The target is a DUF1508 domain-containing protein from Pseudonocardiaceae: MGEADRWRWRMSGYDDRVHAFPSDERPASFVEAACTHSVPFGKIRSTHEGPRCLACLLIIGDRLAEQHSISAFDQ

The starting binder is an antibody Fv: VH: EVKLVESGGGLVQPGGSLRLACATSGFTFSLSAMSWVRQPPGKALEWLGFIMTELADNTTEYSASVKGRFTISRDNSQSSLYLQMNTLRAEDSATYYCARVNLRLRGPFDYWGQGTLVTVSA VL: DIVMTQSPSSLAVSAGEKVTMNCKSSQSLLSSNKKPKFLAWYQQKPGQSPKLLIYWASTRYSGVPDRFTGSGSGTDFALTISSVQAEDLAVYYCKQSLLSTTFGGGTKLEIK

Structure prediction before any mutation:
């Protein structure tokens, strides 16, 4: 599975930012985004529109790069 | 040797447009995220925006101060980053820097260009 | 968005003195891993581009002298120079990159 398919971008009701949440999220008290932002399941909005959390972008960007075997990239 | 070189700055009238370029070498540009930062003379650094890698769909984010007026783009075949600036105002007068975003370190700007000066005046 | 406030705005010291400058964020930069990975410090010498000094609040970037020490967590961060040298004349900026990217207003360090 590709790294991009493991994440679903959705707005958090706690900070009104779009975070990357696990795409296989289960009904639970709290769900944790890639950046570790933690939100009750019922506070995750269905929209993916809005300003994105930069920490989520950076973390996923790093993981995407590592999945394509670029760990020895130039400085 | 990692190098970033900005160009395209100059004198422009209010309401005008400019396109800045950042030519890069010494690293795999297509696998790096990039950012634009500006600094008015004698003032603090101000982040303008960010562009992710092609693997992350070239996702962009902008500061509120420039969103809707400025557009960040990249051309991986040319190892180049661009900033299109429209509807320029006097407060956009600044030195404009490009910077490489180190994804492995979760975001510090580890290399900067020398800057290009943009002056917006009547 | 997250506001970064630096203090003092400027200071002047003699070579060899210890200095500490502060950076405060309007909201916590902690993640659940307990390290503040989204706080960095930059040095900008007169007429030059900024250079990365410190990332992850306290980790020195390659080539940065050990007299530079970053510290802090949560909302309160500091940069300390244990024995200031003439070449440390610069403006120092903190930067957060948790939700977006924001620089502090800078601390100008002058050497008497």
């Amino acid at each position: 599975m590709g790294e991009a398919d493991r994440w679903r971008w959705r707005m958090s009701g706690y900070d009104d930012r779009v975070h990357a949440f696990p795409s296989d999220e289960r009904p639970a008290s709290f769900v944790e985004a890639a950046c570790t932002h933690s939100v009750p399941f019922g506070k995750i909005r269905s929209t993916h529109e809005g300003p994105r959390c930069l920490a989520c972008l950076l973390i996923i960007g790093d993981r995407l790069a590592e999945q394509h075997s670029i760990s020895a990239f130039d400085q | 040797e990692v190098k970033l070189v900005e160009s395209g700055g100059g004198l422009v009238q209010p309401g005008g447009s400019l396109r800045l370029a950042c030519a890069t070498s010494g690293f795999t540009f297509s696998l790096s995220a990039m950012s634009w930062v500006r600094q008015p003379p004698g003032k603090a650094l101000e982040w303008l925006g960010f562009i992710m890698t092609e693997l992350a769909d070239n996702t962009t984010e902008y500061s509120a101060s420039v969103k809707g007026r400025f557009t960040i783009s990249r051309d991986n075949s040319q190892s180049s980053l661009y900033l299109q600036m429209n509807t320029l105002r006097a407060e956009d007068s600044a030195t404009y820097y490009c910077a490489r975003v180190n994804l492995r370190l979760r975001g510090p700007f580890d290399y900067w260009g020398q800057g290009t000066l943009v002056t917006v005046s009547a | 968005d997250i506001v970064m406030t630096q203090s003092p705005s400027s200071l002047a010291v003699s070579a060899g003195e210890k200095v500490t400058m502060n950076c405060k964020s309007s909201q916590s930069l902690l993640s659940s891993n307990k390290k503040p990975k989204f706080l960095a410090w930059y040095q900008q010498k007169p007429g030059q581009s900024p250079k990365l000094l410190i990332y992850w609040a306290s980790t020195r970037y390659s080539g940065v002298p050990d007299r530079f020490t970053g510290s802090g967590s949560g909302t309160d961060f500091a940069l300390t120079i244990s024995s200031v040298q003439a070449e440390d004349l610069a403006v120092y900026y903190c930067k957060q990159s948790l939700l977006s990217t924001t620089f502090g207003g800078g601390t100008k360090l002058e050497i008497k």

Binder residues are marked HC (heavy chain) or LC (light chain) and numbered sequentially along each chain; unmarked residues belong to the target. All structures and outcomes here are computational predictions of the interface, not measurements.

The site centers on a helical stretch from L54 to H68. HC loops cover its hydrophobic side chains and pair arginines with the acidic D62. The LC hydrogen-bonds to the backbone of L54 and A55 and also reaches R17 and T36. The starting design is our first reference, and any mutant that beats the reference replaces it.

If we substitute A to V at HC position 56, R to K at HC position 104 and S to T at LC position 31, predicted binding goes up. HC V56 grazes more of the helix than alanine does, LC T31 stays against T36, and HC K104 gives up the arginine's salt bridge to D62. No single substitution can take the credit, and all three enter the reference.

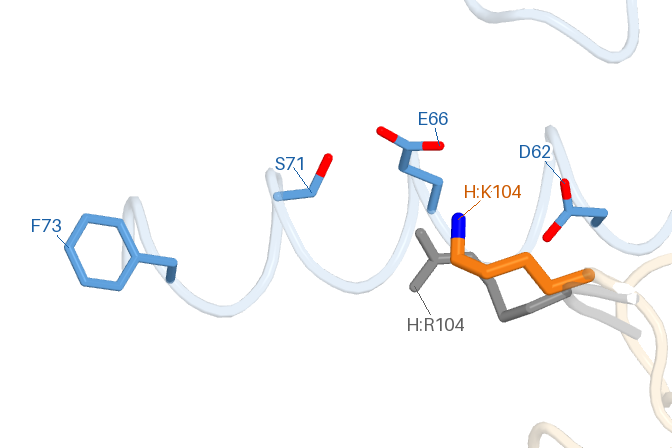
R to K at HC position 104, with the old side chain gray, the new one orange and target residues, including D62 and E66, blue. Here and below, any dashes link polar atoms that lie close in one sampled model; the text follows the consensus of the predictions, so the two can differ.

The next mutant has F to W at HC position 50, T to A at HC position 59 and S to L at LC position 100. The predicted outcome is a decline. Both HC positions keep their packing, but the hydrogen bond from HC E61 to R52 and the salt bridge from LC D1 to R17 disappear, so the cost may be indirect.

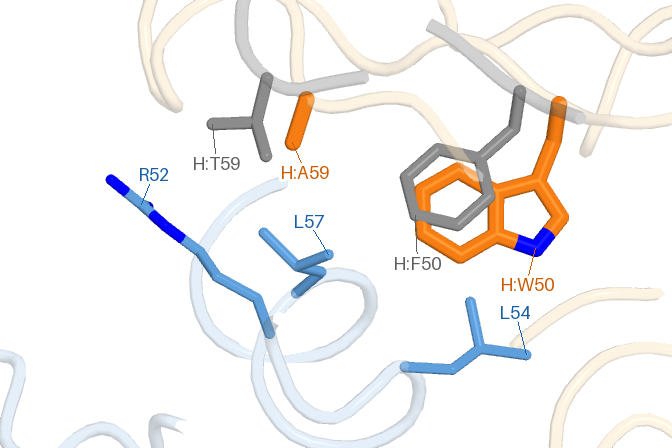
F to W at HC position 50 and T to A at HC position 59, near R52, L54 and L57.

For L to M at HC position 103, the prediction is an improvement on the reference. Methionine covers L58, G61 and D62 just as leucine does, but neighboring HC K104 now forms salt bridges with D62 and E66. The flexible, unbranched side chain may let the loop settle closer to those acids. This mutant becomes the reference, a model in which HC V56 rests on I60 and HC D57 and HC T59 both bond to R52.

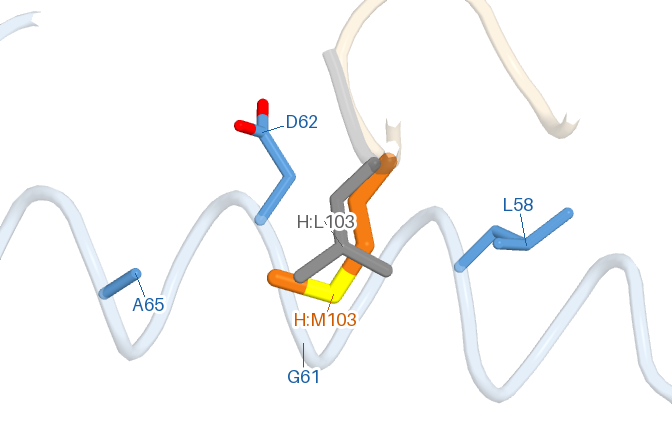
L to M at HC position 103, near L58, G61 and D62.

With S to F at HC position 32, L to P at HC position 105 and S to A at LC position 32, binding is expected to fall sharply. In the reference, only LC S32 among these holds the target, at T36. The mutant cannot be placed reliably, so its contacts are unknown, though proline might distort the loop facing D62.

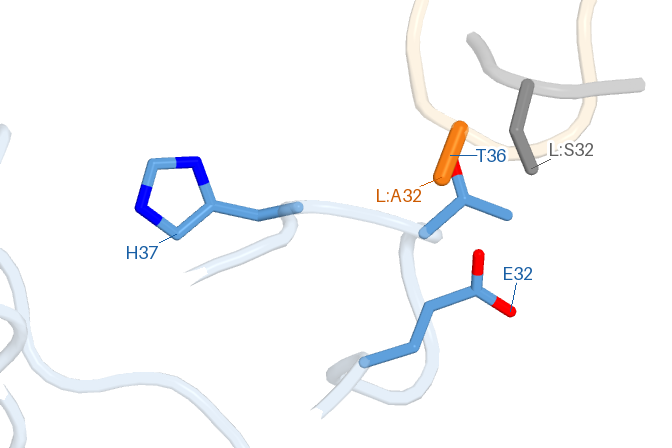
S to A at LC position 32, overlaid on the reference pose near E32, T36 and H37.

A single substitution follows: S to M at LC position 97. Predicted binding declines. Serine skims L54, A55 and L58, whereas the larger methionine skims only L54. The HC R106 salt bridge to D62 and the HC T59 hydrogen bond to R52 both go, suggesting that bulk here shifts the fit.

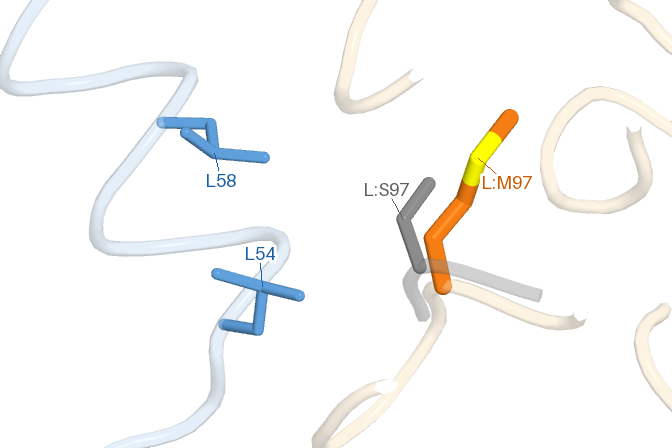
S to M at LC position 97, near L54 and L58.

Combining G to E at HC position 107, S to P at LC position 32 and S to N at LC position 100 gives a large predicted regression. Proline has no backbone NH, which may explain why LC P32 loses the hydrogen bond to T36. HC E107 puts a charge beside hydrophobic L58, and HC R106 loses its bridge to D62. LC N100 keeps serine's faint contacts.

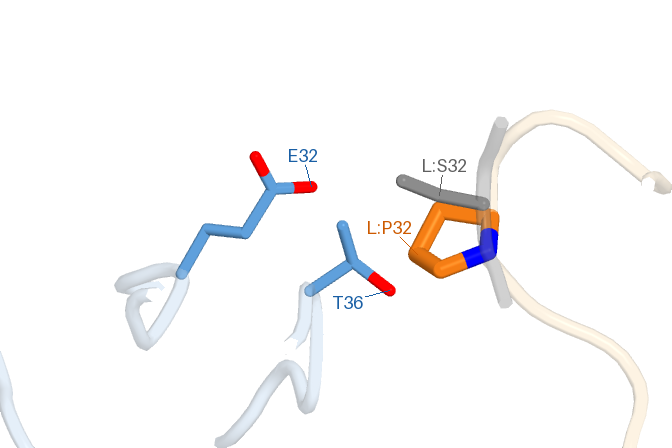
S to P at LC position 32, near E32 and T36.

If we substitute Y to R at LC position 61, predicted binding stays flat. Neither side chain has a lasting contact with the target, and the reference keeps its tyrosine.

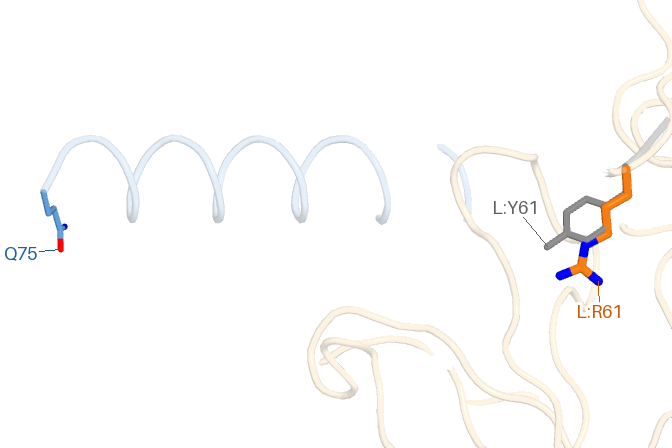
Y to R at LC position 61, shown with Q75.

Another mutant reverts T to S at LC position 31. The computed outcome is essentially no change. Both residues sit against T36, and serine adds a hydrogen bond while LC S32 loses its packing there. Threonine stays, though its extra methyl looks dispensable.

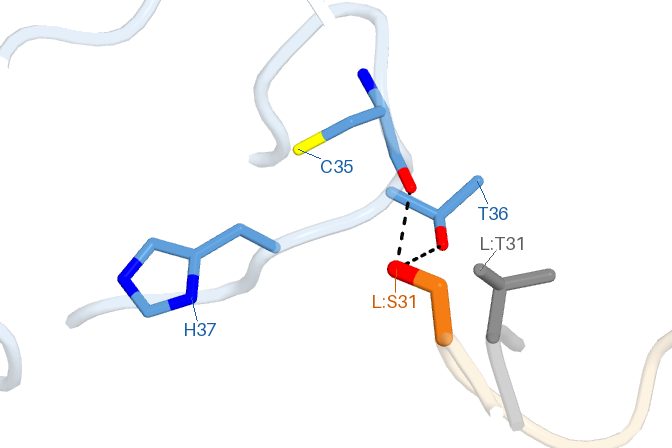
T to S at LC position 31, near C35, T36 and H37.

For F to Y at HC position 50, V to Y at HC position 56 and S to M at LC position 97, the prediction is a steep drop. HC Y50 keeps its contacts, and HC Y56 spreads beyond I60 to W9, L57, G61 and L64. Yet the salt bridges from HC D57 to R52 and HC R106 to D62 break. LC M97 is unfavorable alone, so the tyrosines' share is uncertain.

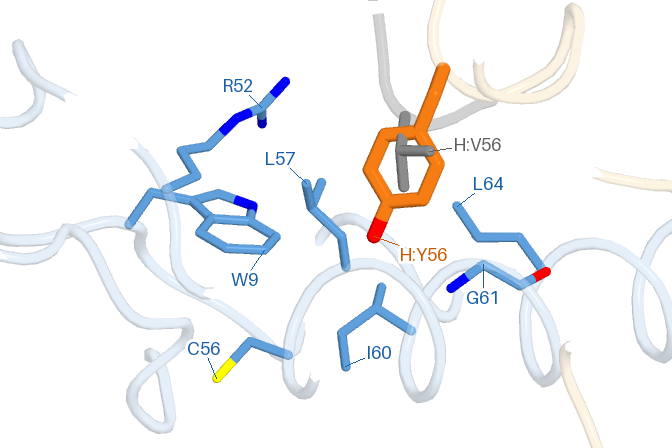
V to Y at HC position 56, near W9, L57, I60, G61 and L64.

Apply L to T at HC position 105, G to V at HC position 107 and L to I at LC position 98, and modelled binding goes far down. Neither new HC residue holds the target. LC I98 loses leucine's backbone hydrogen bond with A55, while HC K104 and HC R106 lose their bridges to D62. All three new side chains branch near the backbone, which may strain these loops.

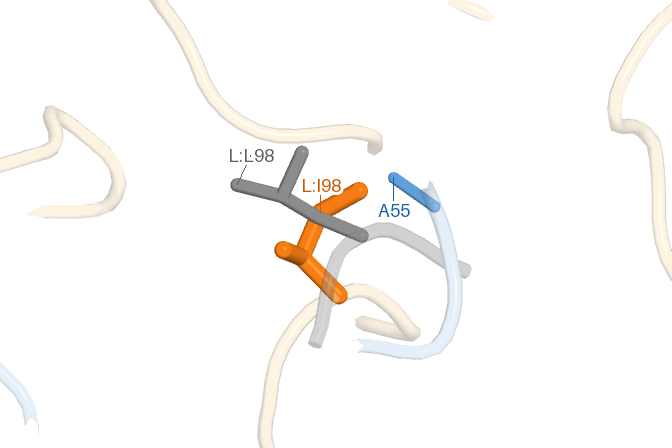
L to I at LC position 98, beside A55.

The next substitutions are M to Q at HC position 52, V to M at HC position 56 and M to L at HC position 103. The predicted result is a decline. HC Q52 trades packing on L57 for a hydrogen bond to its backbone, and HC M56 covers more helix, but HC D57 loses its bridge to R52. HC L103 keeps methionine's contacts, yet undoing that earlier gain probably contributes.

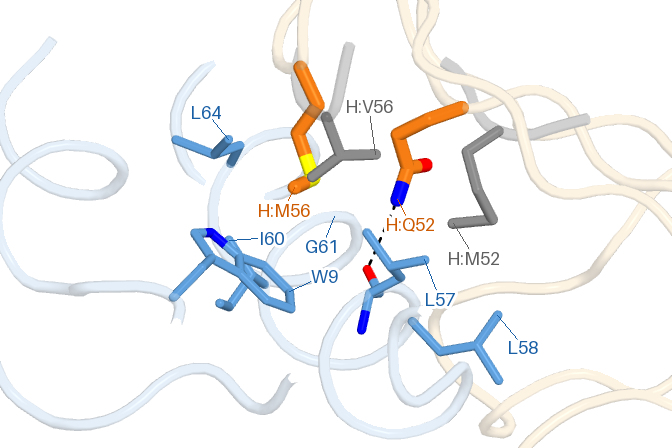
V to M at HC position 56 and M to Q at HC position 52, near L57, I60, G61 and L64.

Y to N at LC position 61 is predicted to roughly match the reference. Asparagine, like tyrosine, has no steady partner on the target, and it is not kept.

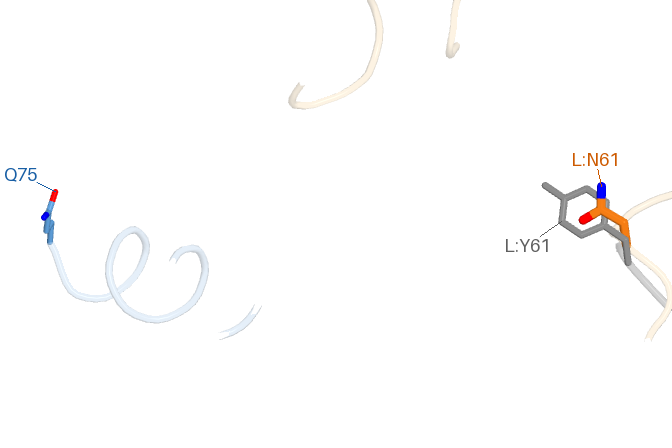
Y to N at LC position 61, shown with Q75.

If we substitute Y to N at LC position 55, expected binding holds level. This framework position makes no stable target contact before or after, and the reference stands.

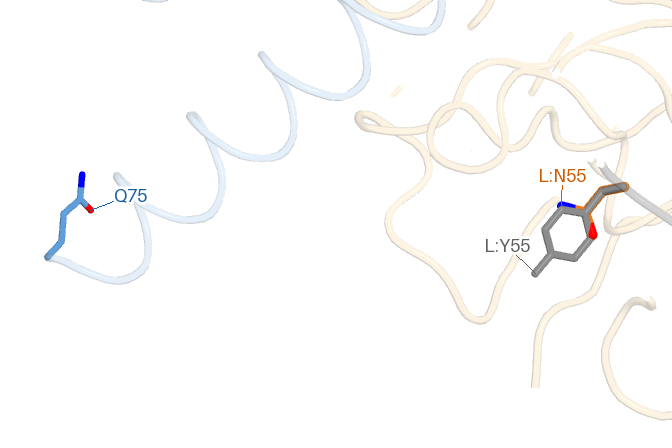
Y to N at LC position 55, shown with Q75.

Three reversions come together: V to A at HC position 56, M to L at HC position 103 and T to S at LC position 31. The outcome is a large predicted decline. HC A56 no longer reaches I60, HC L103 leaves G61, and HC D57 and HC T59 lose their bonds to R52. Since the LC reversion is neutral alone, the HC pair is the likelier cause.

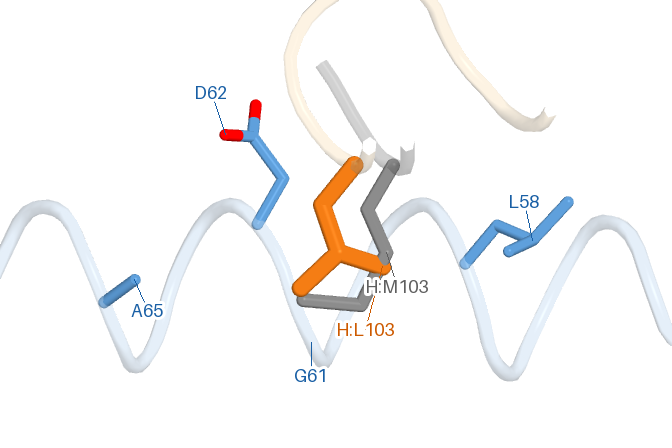
M to L at HC position 103, near L58, G61 and D62.

For S to Q at LC position 32, the prediction is no real change from the reference. Glutamine preserves both the packing and the hydrogen bond at T36, plausibly because that bond uses the binder's backbone. Serine stays.

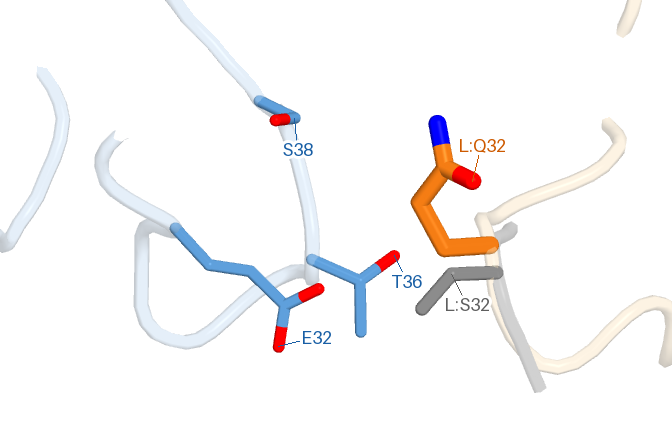
S to Q at LC position 32, near E32, T36 and S38.

With M to Q at HC position 52, T to D at LC position 31 and S to T at LC position 100, predicted binding drops steeply. HC Q52 adds a hydrogen bond to the L57 backbone, LC D31 only brushes T36, and LC T100 stays marginal. Elsewhere, HC D57 and HC T59 lose their bonds to R52, and HC R106 its bridge to D62, losses that may outweigh the gains.

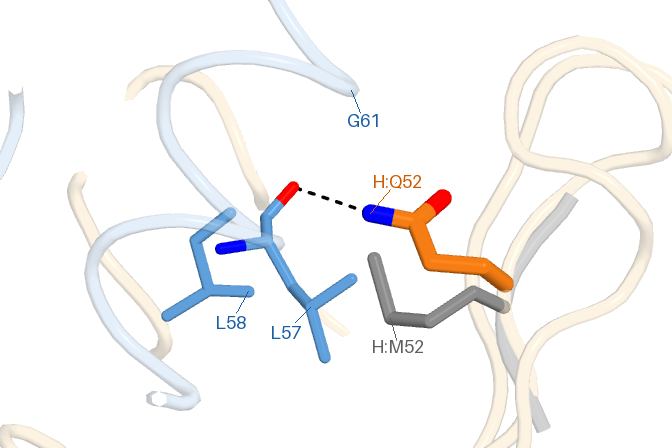
M to Q at HC position 52, near L57, L58 and G61.

Now take V to M at HC position 56, M to L at HC position 103 and T to S at LC position 31. The computed outcome is a large decline. HC M56 extends from I60 to L57, G61 and L64, HC L103 keeps its partners, and LC S31 loosens from T36. HC D57 again loses its bridge to R52, and HC K104 its packing on D62. Broader hydrophobic contact apparently does not compensate.

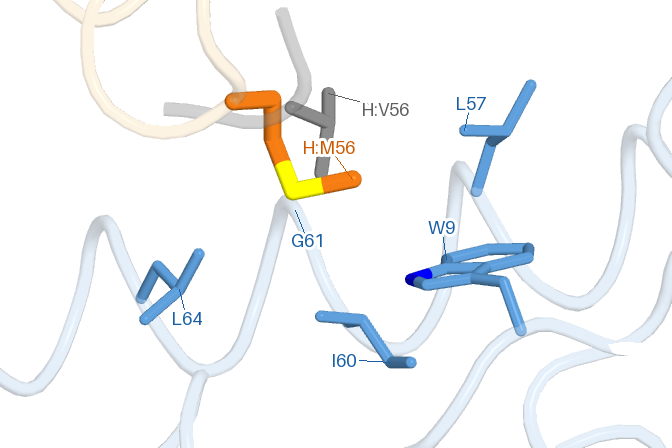
V to M at HC position 56, near W9, L57, I60, G61 and L64.

The best design is the third mutant, carrying HC V56, HC M103, HC K104 and LC T31. It is predicted to bind far better than the start, with moderate confidence in the modelled interface. Its sequence is: VH: EVKLVESGGGLVQPGGSLRLACATSGFTFSLSAMSWVRQPPGKALEWLGFIMTELVDNTTEYSASVKGRFTISRDNSQSSLYLQMNTLRAEDSATYYCARVNMKLRGPFDYWGQGTLVTVSA VL: DIVMTQSPSSLAVSAGEKVTMNCKSSQSLLTSNKKPKFLAWYQQKPGQSPKLLIYWASTRYSGVPDRFTGSGSGTDFALTISSVQAEDLAVYYCKQSLLSTTFGGGTKLEIK

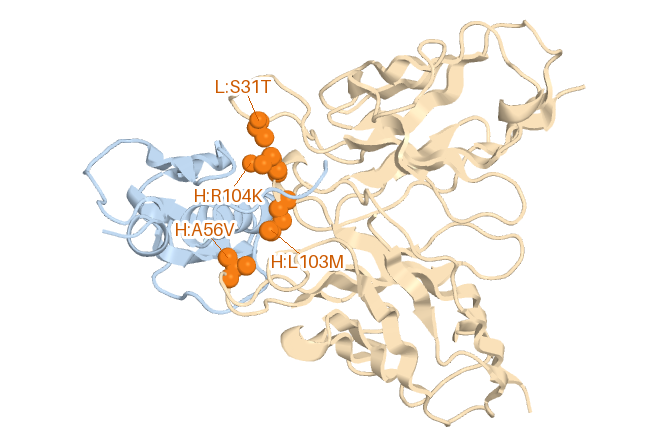
The final complex, with the target pale blue, the binder pale orange and side chains that differ from the start as orange spheres.

For this target, the predictions favor hydrophobic cover along the helix with charged partners around it. The cover comes from aromatic HC F50 on L54 and L57, HC M52 on L57, HC L55 on L64 and H68, compact HC V56 on I60, and LC F38 on A55. Flexible HC M103, over L58 and G61, is the only substitution predicted to help by itself. Positive HC K104 and HC R106 meet the acidic patch at D62 and E66, while negative HC D57 pairs with R52, and HC E61 and LC D1 with R17.

They also favor intact backbone hydrogen bonds from LC S32 to T36, LC L98 to A55 and LC L99 to L54 and R17. LC position 31 accepts serine or threonine, LC position 32 accepts glutamine, and LC positions 55 and 61 are indifferent to the substitutions tried. Avoid methionine at LC position 97. More tentatively, since they appear only in combinations, avoid prolines in the contact loops, replacements for HC G107, glutamine at HC position 52 and large side chains at HC position 56. Mutants that gain packing while losing the reference's bonds to R52 or D62 are consistently predicted to fare worse.